The target is profilin.

Target sequence: MSQLHNLLLDSLLGTKHIDSAALIKLQEKSLCVTSPGFNIMPSDIQTLVNGFAKNPLQTRREGLYFKEKDYKCVRADDYSLYAKNGNTGVVVVKTRLHLLVATYVAGMYPSICVEATEKLGEYLRKKGN

Starting binder sequence: MLRRLKERIRRKAERAAEEDEEARDALEDFLFGIDLLINAEAGNRLENYSARFIRRDIRVVRILQRFIGDDDPDARELIRELERIEASL

The predicted pose of the binder on its target:
């Protein structure tokens, strides 16, 4: 299973429109899989979990402080949180058991990052994850 | 059609967005969401697009209507097109 999780993250990075990606276990608030060099700290995981614990309007007003950078939340609902800072951004998708995180930087298309991340999120949901 | 309507609505909402935080948030949401749809259509990936996102786009346009006019023809045309796309998914 961990090899499959790594293969799924490679699919995201393989789009060439995702800079970093991670799979987080919601209940444990711990990393399951992460792309190389994506050094998510425990406080970052807590920030992402809290982004879904608040109602979406509150999340939009407060923004998202992630990896020492302030992102403006442009969309939020119970299953998805999209935030950006200029040409960089963070896409977070919630499933039953996980958070799926993907980032993009200048030169990458946010739409492809969102589509790939959401598609993987739907795959995980169909598997019960 | 989506790109033309996006630009016309953006122009109509700009002044409200400079003066009102709700209008600004709605305009930013609108521009981001419509660009996702435009890019999916241009890449022939619309069949993978989520109906949930279309419904969200519609709600955001209705929020913008409060600032640019409930009867704004561009907003009404865009909602009709979004509903058509949603029905095709």
């Amino acid at each position: 299973m961990s090899q499959l999780h790594n293969l799924l993250l490679d699919s995201l990075l393989g789009t060439k429109h995702i800079d970093s990606a991670a799979l987080i276990k919601l209940q444990e608030k711990s990393l399951c899989v992460t792309s190389p060099g994506f050094n998510i700290m425990p406080s970052d995981i807590q920030t992402l979990v809290n982004g879904f614990a608040k109602n979406p309007l509150q999340t939009r007003r407060e923004g998202l402080y992630f990896k020492e950078k302030d992102y403006k939340c442009v969309r939020a609902d119970d299953y998805s949180l999209y935030a950006k800072n200029g040409n960089t951004g963070v896409v977070v998708v919630k499933t039953r058991l996980h958070l799926l995180v993907a980032t993009y930087v200048a030169g990458m298309y946010p739409s492809i990052c969102v589509e790939a991340t959401e598609k993987l999120g739907e795959y995980l949901r169909k598997k019960g994850n | 059609m989506l790109r033309r309507l996006k630009e016309r609505i953006r122009r109509k909402a700009e002044r409200a967005a400079e003066e009102d935080e709700e209008a600004r948030d709605a305009l930013e949401d609108f521009l981001f969401g419509i660009d996702l749809l435009i890019n999916a259509e241009a890449g022939n990936r619309l069949e993978n697009y989520s109906a949930r996102f279309i419904r969200r786009d519609i709600r955001v346009v209705r929020i913008l209507q409060r600032f640019i006019g409930d009867d704004d023809p561009d907003a009404r045309e865009l909602i009709r097109e979004l509903e058509r796309i949603e029905a095709s998914l």

All structures here, and every gain, loss or lack of change reported for them, are computed estimates rather than measurements.

## Round 1: D29E

The first swap lengthens an acidic side chain in the binder's second helix. The model cannot place the starting design on profilin with confidence, so D29 has no contacts to describe.

Predicted affinity rises sharply, and D29E becomes the parent. E29 forms salt bridges with the target's R60 and R75 and packs against its V74 and R75. The extra methylene probably lets the carboxylate reach both arginines, helping to fix the binder's position.

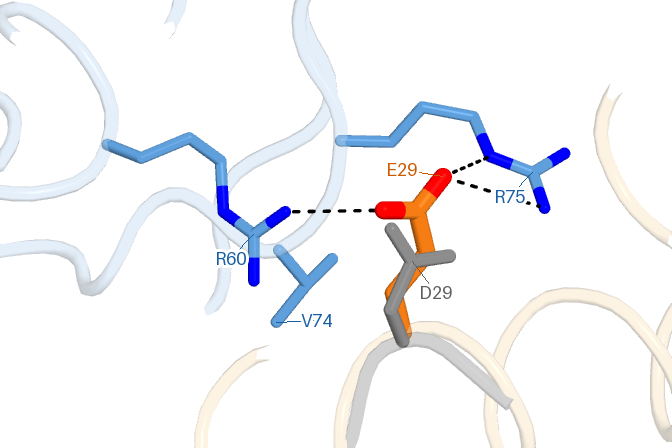
D29E beside target residues R60, V74 and R75, with the old side chain in gray, the new one in orange and the target's residues in blue. Dashes in these pictures mark polar contacts in a single prediction; a bond that most other predictions lack is treated as absent in the text.

## Round 2: R45N

R45 lies in the loop after the binder's second helix. It hydrogen-bonds to the target's S111, rests against I112 and E115, and forms a salt bridge with E115.

The variant is predicted to bind much more weakly, so the parent stays. N45 manages only a hydrogen bond to E115, and across the interface the binder's E29 and R56 lose packing around the target's R75. A short, neutral amide seems unable to replace arginine's combination of reach and charge.

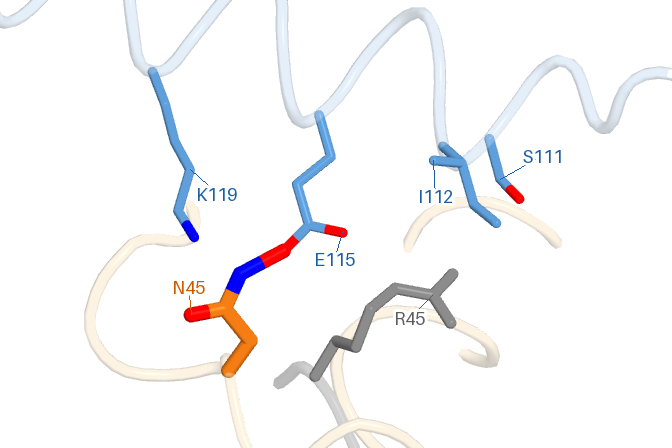
R45N with target residues S111, I112, E115 and K119.

## Round 3: L36V

In the binder's second helix, L36 packs against the target's S111 and V114. Valine is a smaller, β-branched alternative.

By the model, this design is less likely to bind, and it is dropped. V36 touches the same residues, and the binder's F32 gains packing on the target's P110 and V114, but binder residues E21 and D25 lose their salt bridges to the target's R61. The local contacts do not explain the loss. The shorter side chain may seat the helix differently, at a cost further along it.

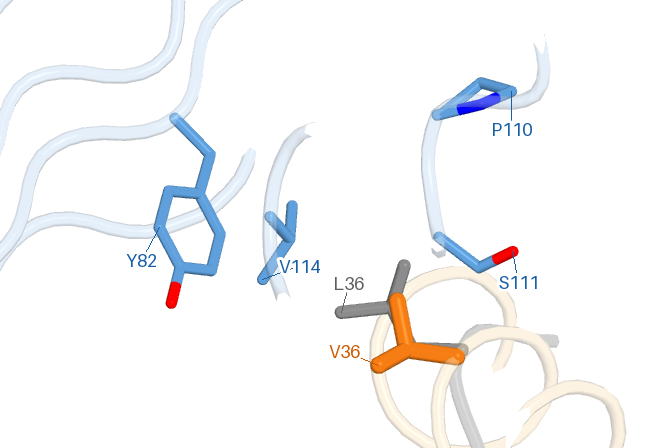
L36V among target residues Y82, P110, S111 and V114.

## Round 4: E21W/L36W

Two tryptophans enter the binder's second helix. One replaces E21, which packs against the target's R61 and pairs with its charge. The other replaces L36, which sits on the target's S111 and V114.

Predicted affinity falls steeply, and neither swap is kept. W21 has no lasting contact with profilin. W36 spreads onto the target's Y82 and E115 as well as S111 and V114, while the binder's R56 loses a salt bridge to the target's D77. The missing charge at 21, the bulk at 36 or both could be responsible.

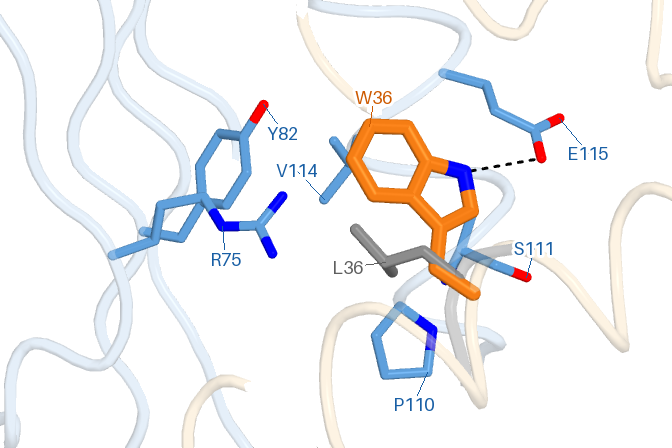
The L36W swap with target residues R75, Y82, P110, S111, V114 and E115.

## Round 5: S50T

S50, in the binder loop leading to the third helix, makes no consistent contact with the target. Threonine keeps its hydroxyl and adds a methyl group.

The design is predicted to bind more tightly, and the parent is now D29E/S50T. T50 packs against the target's E118. The binder's L36 gains packing on the target's P110 and a backbone hydrogen bond with S111, and binder N48 gains a hydrogen bond to target E115. Some contacts go, including the salt bridge from binder R52 to target D77. The branched side chain may steady the loop against profilin's helix.

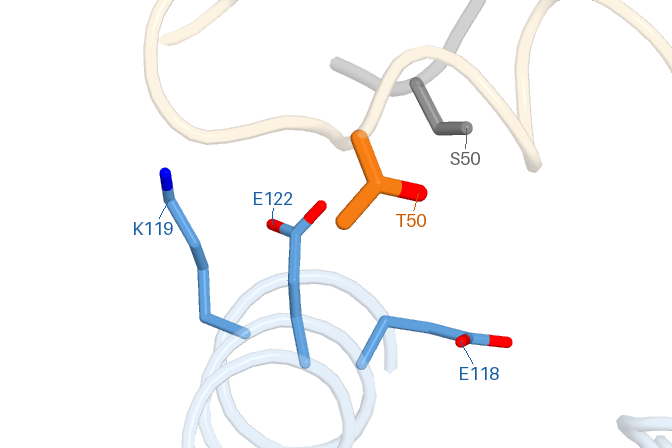
S50T near target residues E118, K119 and E122.

## Round 6: R45A

This swap cuts the binder's R45 back to a methyl group. In the parent, the arginine engages the target's S111, I112 and E115.

The model rates the variant far less likely to bind, and R45 stays. A45 only grazes E115, and the binder's L36 and Y49 lose hydrogen bonds to S111. Contacts gained elsewhere do not compensate. The arginine appears to support its neighbours' interactions as well as making its own.

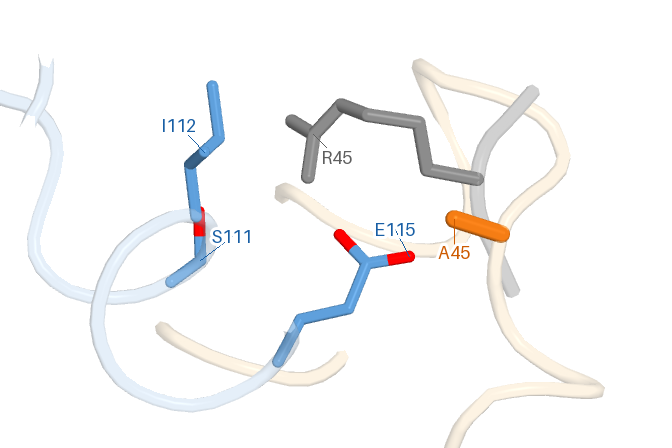
R45A with target residues S111, I112 and E115.

## Round 7: R56F

R56, in the binder's third helix, packs against the target's R75, with its positive charge close to both R60 and R75. Phenylalanine offers an uncharged ring.

Predicted affinity falls, and the parent is unchanged. F56 packs on the target's R75 and D77, but the binder's L36 and Y49 lose hydrogen bonds to S111, and its N48 loses one to E115. Relieving the like-charge crowding is not enough, perhaps because a ring with no polar group is a poor match for this charged patch.

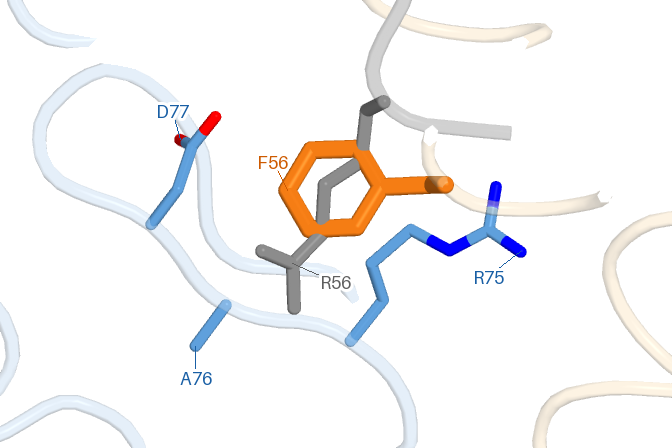
R56F beside target residues R75, A76 and D77.

## Round 8: E29A

The binder's E29 bridges the target's R60 and R75 and lies against V74. Alanine removes both its charge and most of its length.

The variant is much less likely to bind, by the model, and is discarded. As with the starting design, no reliable binding arrangement emerges. This supports the idea that the glutamate anchors the whole interface.

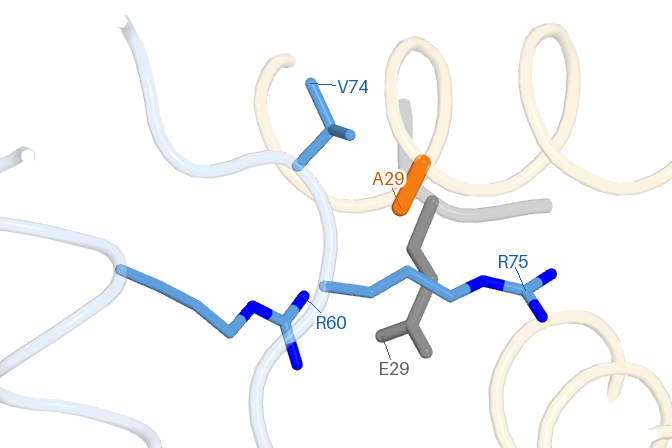
E29A with target residues R60, V74 and R75.

## Round 9: E29D/N48D

Binder position 29 returns to aspartate, replacing the glutamate that pairs with the target's R60 and R75. The binder's loop residue N48, which packs on and hydrogen-bonds to the target's E115, also becomes aspartate.

The pair is predicted to bind far more weakly and is not carried forward. D29 keeps a salt bridge to R75 alone, D48 makes no stable contact, and the binder's L36 and Y49 lose hydrogen bonds to the target's S111. Short reach at 29 fits round 1, and D48 may be repelled by E115, but their shares cannot be separated.

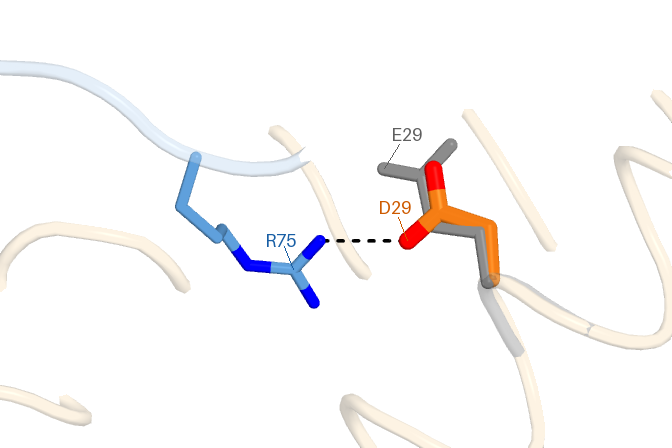
E29D with target residue R75, the old binder laid onto the new pose.

## Round 10: R56Y

Tyrosine replaces the binder's R56, which rests on the target's R75 and sits near the like charges of R60 and R75.

Predicted affinity holds about level, so the parent keeps R56. Y56 packs against the target's R75, A76 and D77 and hydrogen-bonds to the backbone of A76. Elsewhere, binder E29 loses its salt bridge to R75, while binder D25 gains one to the target's K72. The hydroxyl may explain why tyrosine is tolerated where phenylalanine is not, since it gives the ring a way to bond to polar surroundings.

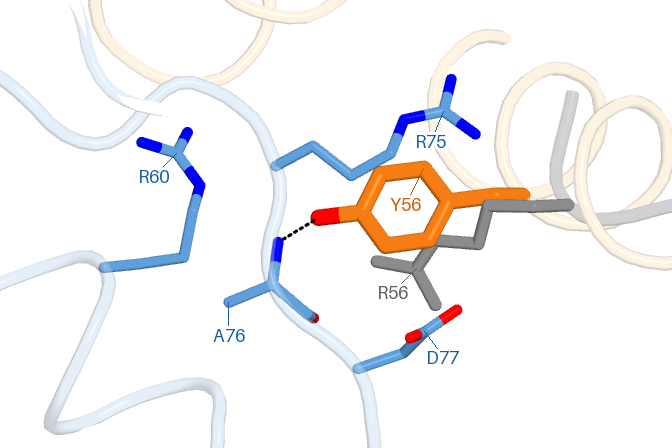
R56Y among target residues R60, R75, A76 and D77.

## Round 11: R24L/R45E

R24, in the binder's second helix, has no steady partner on profilin and becomes leucine. The binder's R45, which contacts the target's S111, I112 and E115, has its charge reversed.

There is a large drop in predicted affinity, and both swaps are rejected. Neither new side chain holds a contact. The binder shifts on the target, and its L36 loses packing on P110 and the backbone hydrogen bond with S111. Repulsion between E45 and the target's E115 is a likely cause, given the earlier swaps at 45, though R24L is not tested alone.

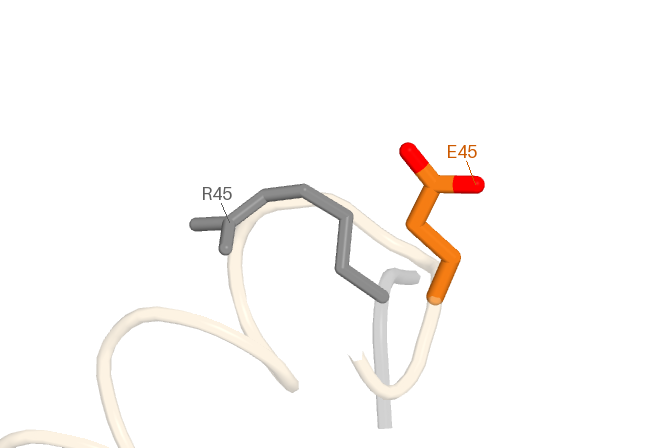
R45E, with the old binder laid onto the new pose and no target residue close enough to draw.

## Round 12: R52I

In the binder's third helix, R52 packs against the target's Y79 and forms a salt bridge with E118, while lying near the positive R125.

With isoleucine, the design is predicted to bind more weakly, so R52 remains. I52 makes only glancing contact with R125. The binder's R56 gains a salt bridge to the target's D77 and moves clear of R60 and R75, yet the balance is unfavorable. Arginine's reach to Y79 and E118 apparently outweighs any repulsion from R125.

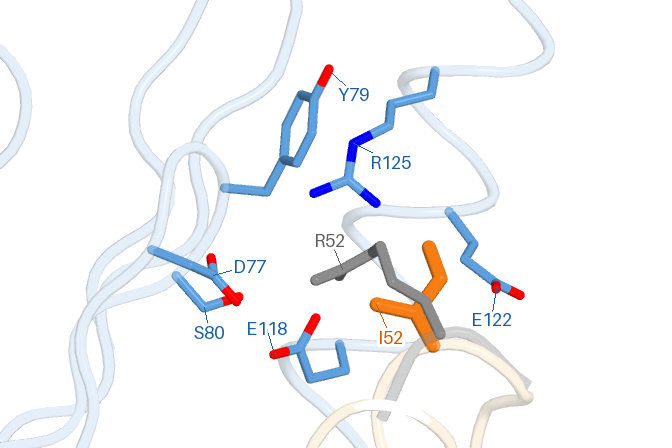
R52I with target residues D77, Y79, S80, E118, E122 and R125.

## Round 13: R24E

This swap reverses the charge of the binder's R24, which has no regular contact with profilin in the parent.

By the model, the design is about as likely to bind as before, and the parent stands. E24 finds no lasting partner either, although the binder's E28 gains a salt bridge to the target's R60. Position 24 seems peripheral, which makes R45E the more plausible cause of the loss in round 11.

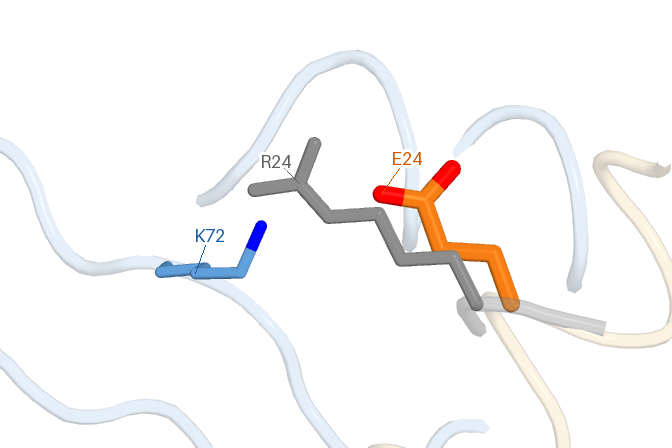
R24E near target residue K72.

## Round 14: F32Y/R45Y

F32, in the binder's second helix, packs against the target's V74 and Y82. The binder's R45 contacts S111 and I112 and pairs with E115. Both become tyrosine.

Predicted affinity declines, and the pair is set aside. Y32 keeps the same packing partners. Y45 retains the S111 hydrogen bond and the packing on I112 but loses E115, and the binder's N39 and L36 lose hydrogen bonds to S111. The missing salt bridge is a plausible cause, though the added hydroxyl at 32 could also contribute.

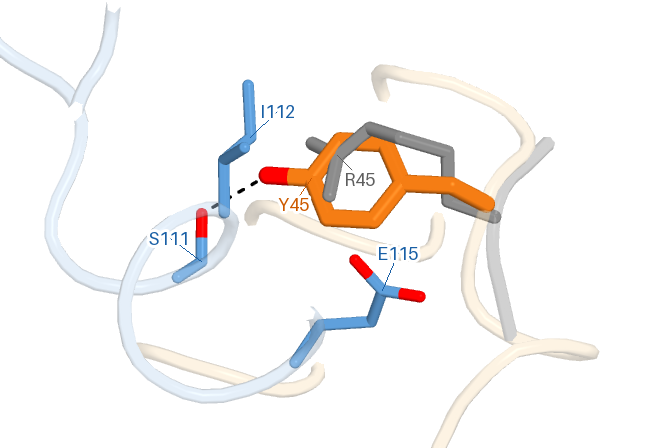
The R45Y swap with target residues S111, I112 and E115.

## Round 15: E47K/I54L

The binder's loop residue E47 only brushes the target's K119, and I54, in the binder's third helix, has no persistent target contact. They become lysine and leucine.

The model finds this design more likely to bind, and both swaps join the parent. Neither new residue touches profilin steadily. Instead, the binder's E28 gains a salt bridge to the target's R60, while binder R56 moves away from R60 to pack and pair with the target's D77. The benefit looks indirect, perhaps through the binder's own packing or charge distribution, and cannot be assigned to either swap.

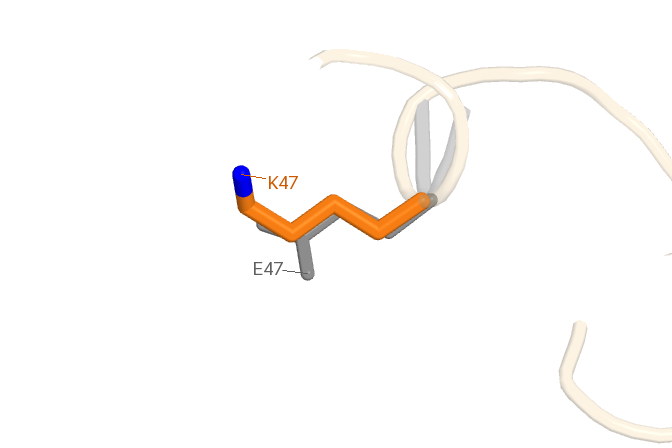
E47K, with no target residue close enough to draw.

## Round 16: R45Q

Glutamine, which is fairly long and polar but neutral, replaces the binder's R45 and its contacts with the target's S111, I112 and E115.

The variant is predicted to bind much more weakly, and the parent is retained. Q45 keeps no steady contact. The binder also loses the D25 salt bridge to the target's R60, the F32 packing on K84 and the L36 backbone hydrogen bond with S111. Hydrogen-bonding ability alone seems insufficient here: every replacement tried at 45 gives up both the positive charge and the salt bridge to E115.

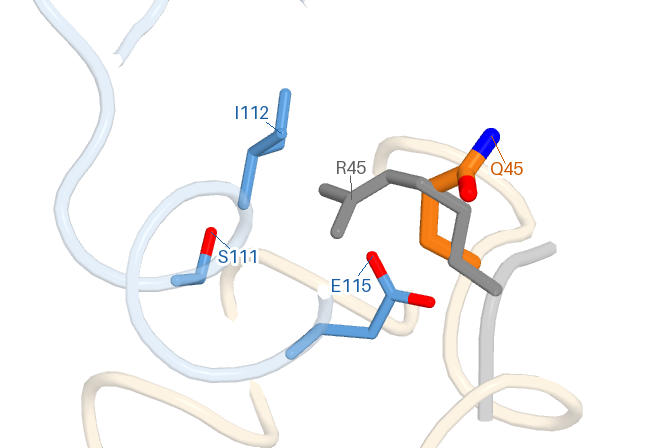
R45Q with target residues S111, I112 and E115.

## The resulting design and the target's preferences

The best design is D29E/E47K/S50T/I54L. It is far more likely to bind than the start, by the model, and its interface is predicted with confidence.

Final binder sequence: MLRRLKERIRRKAERAAEEDEEARDALEEFLFGIDLLINAEAGNRLKNYTARFLRRDIRVVRILQRFIGDDDPDARELIRELERIEASL

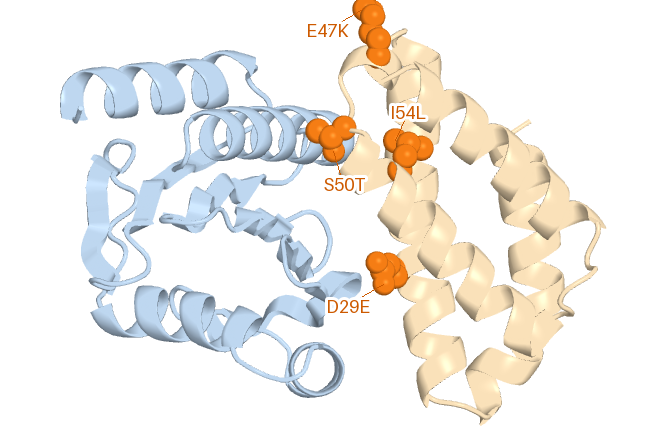
The whole final complex, with profilin in pale blue, the binder in pale orange and the side chains that differ from the start as orange spheres.

The predictions favor a binder that matches two oppositely charged areas of profilin and packs against the surface between them. The basic area, formed by the target's R60, R61, K72 and R75, takes acidic side chains at binder positions 21, 25, 28, 29 and 57. The clearest preference is glutamate at 29, long enough to reach both R60 and R75. In the acidic area, the target's E115 favors arginine at binder position 45, with binder N39, N48 and Y49 adding hydrogen bonds around S111 and E115. Threonine is preferred to serine at 50, where it finally packs on the target's E118, K119 and E122.

Between these areas, the binder's F32, L36 and F53 cover the target's V74, Y82, P110 and V114, and leucine is the best side chain tried at 36. Arginine is preferred to isoleucine at binder position 52, against the target's Y79. Position 56 accepts arginine or tyrosine, both able to make polar contacts, while 24 tolerates either charge. K47 and L54 are favored as a pair despite making no steady contact.

The predictions argue against shortening E29, removing the positive charge at 45, shrinking L36 to valine or placing a purely nonpolar ring at 56. Tryptophans at 21 and 36 and an acid at 48 are also suspect, though each is tried only alongside another swap.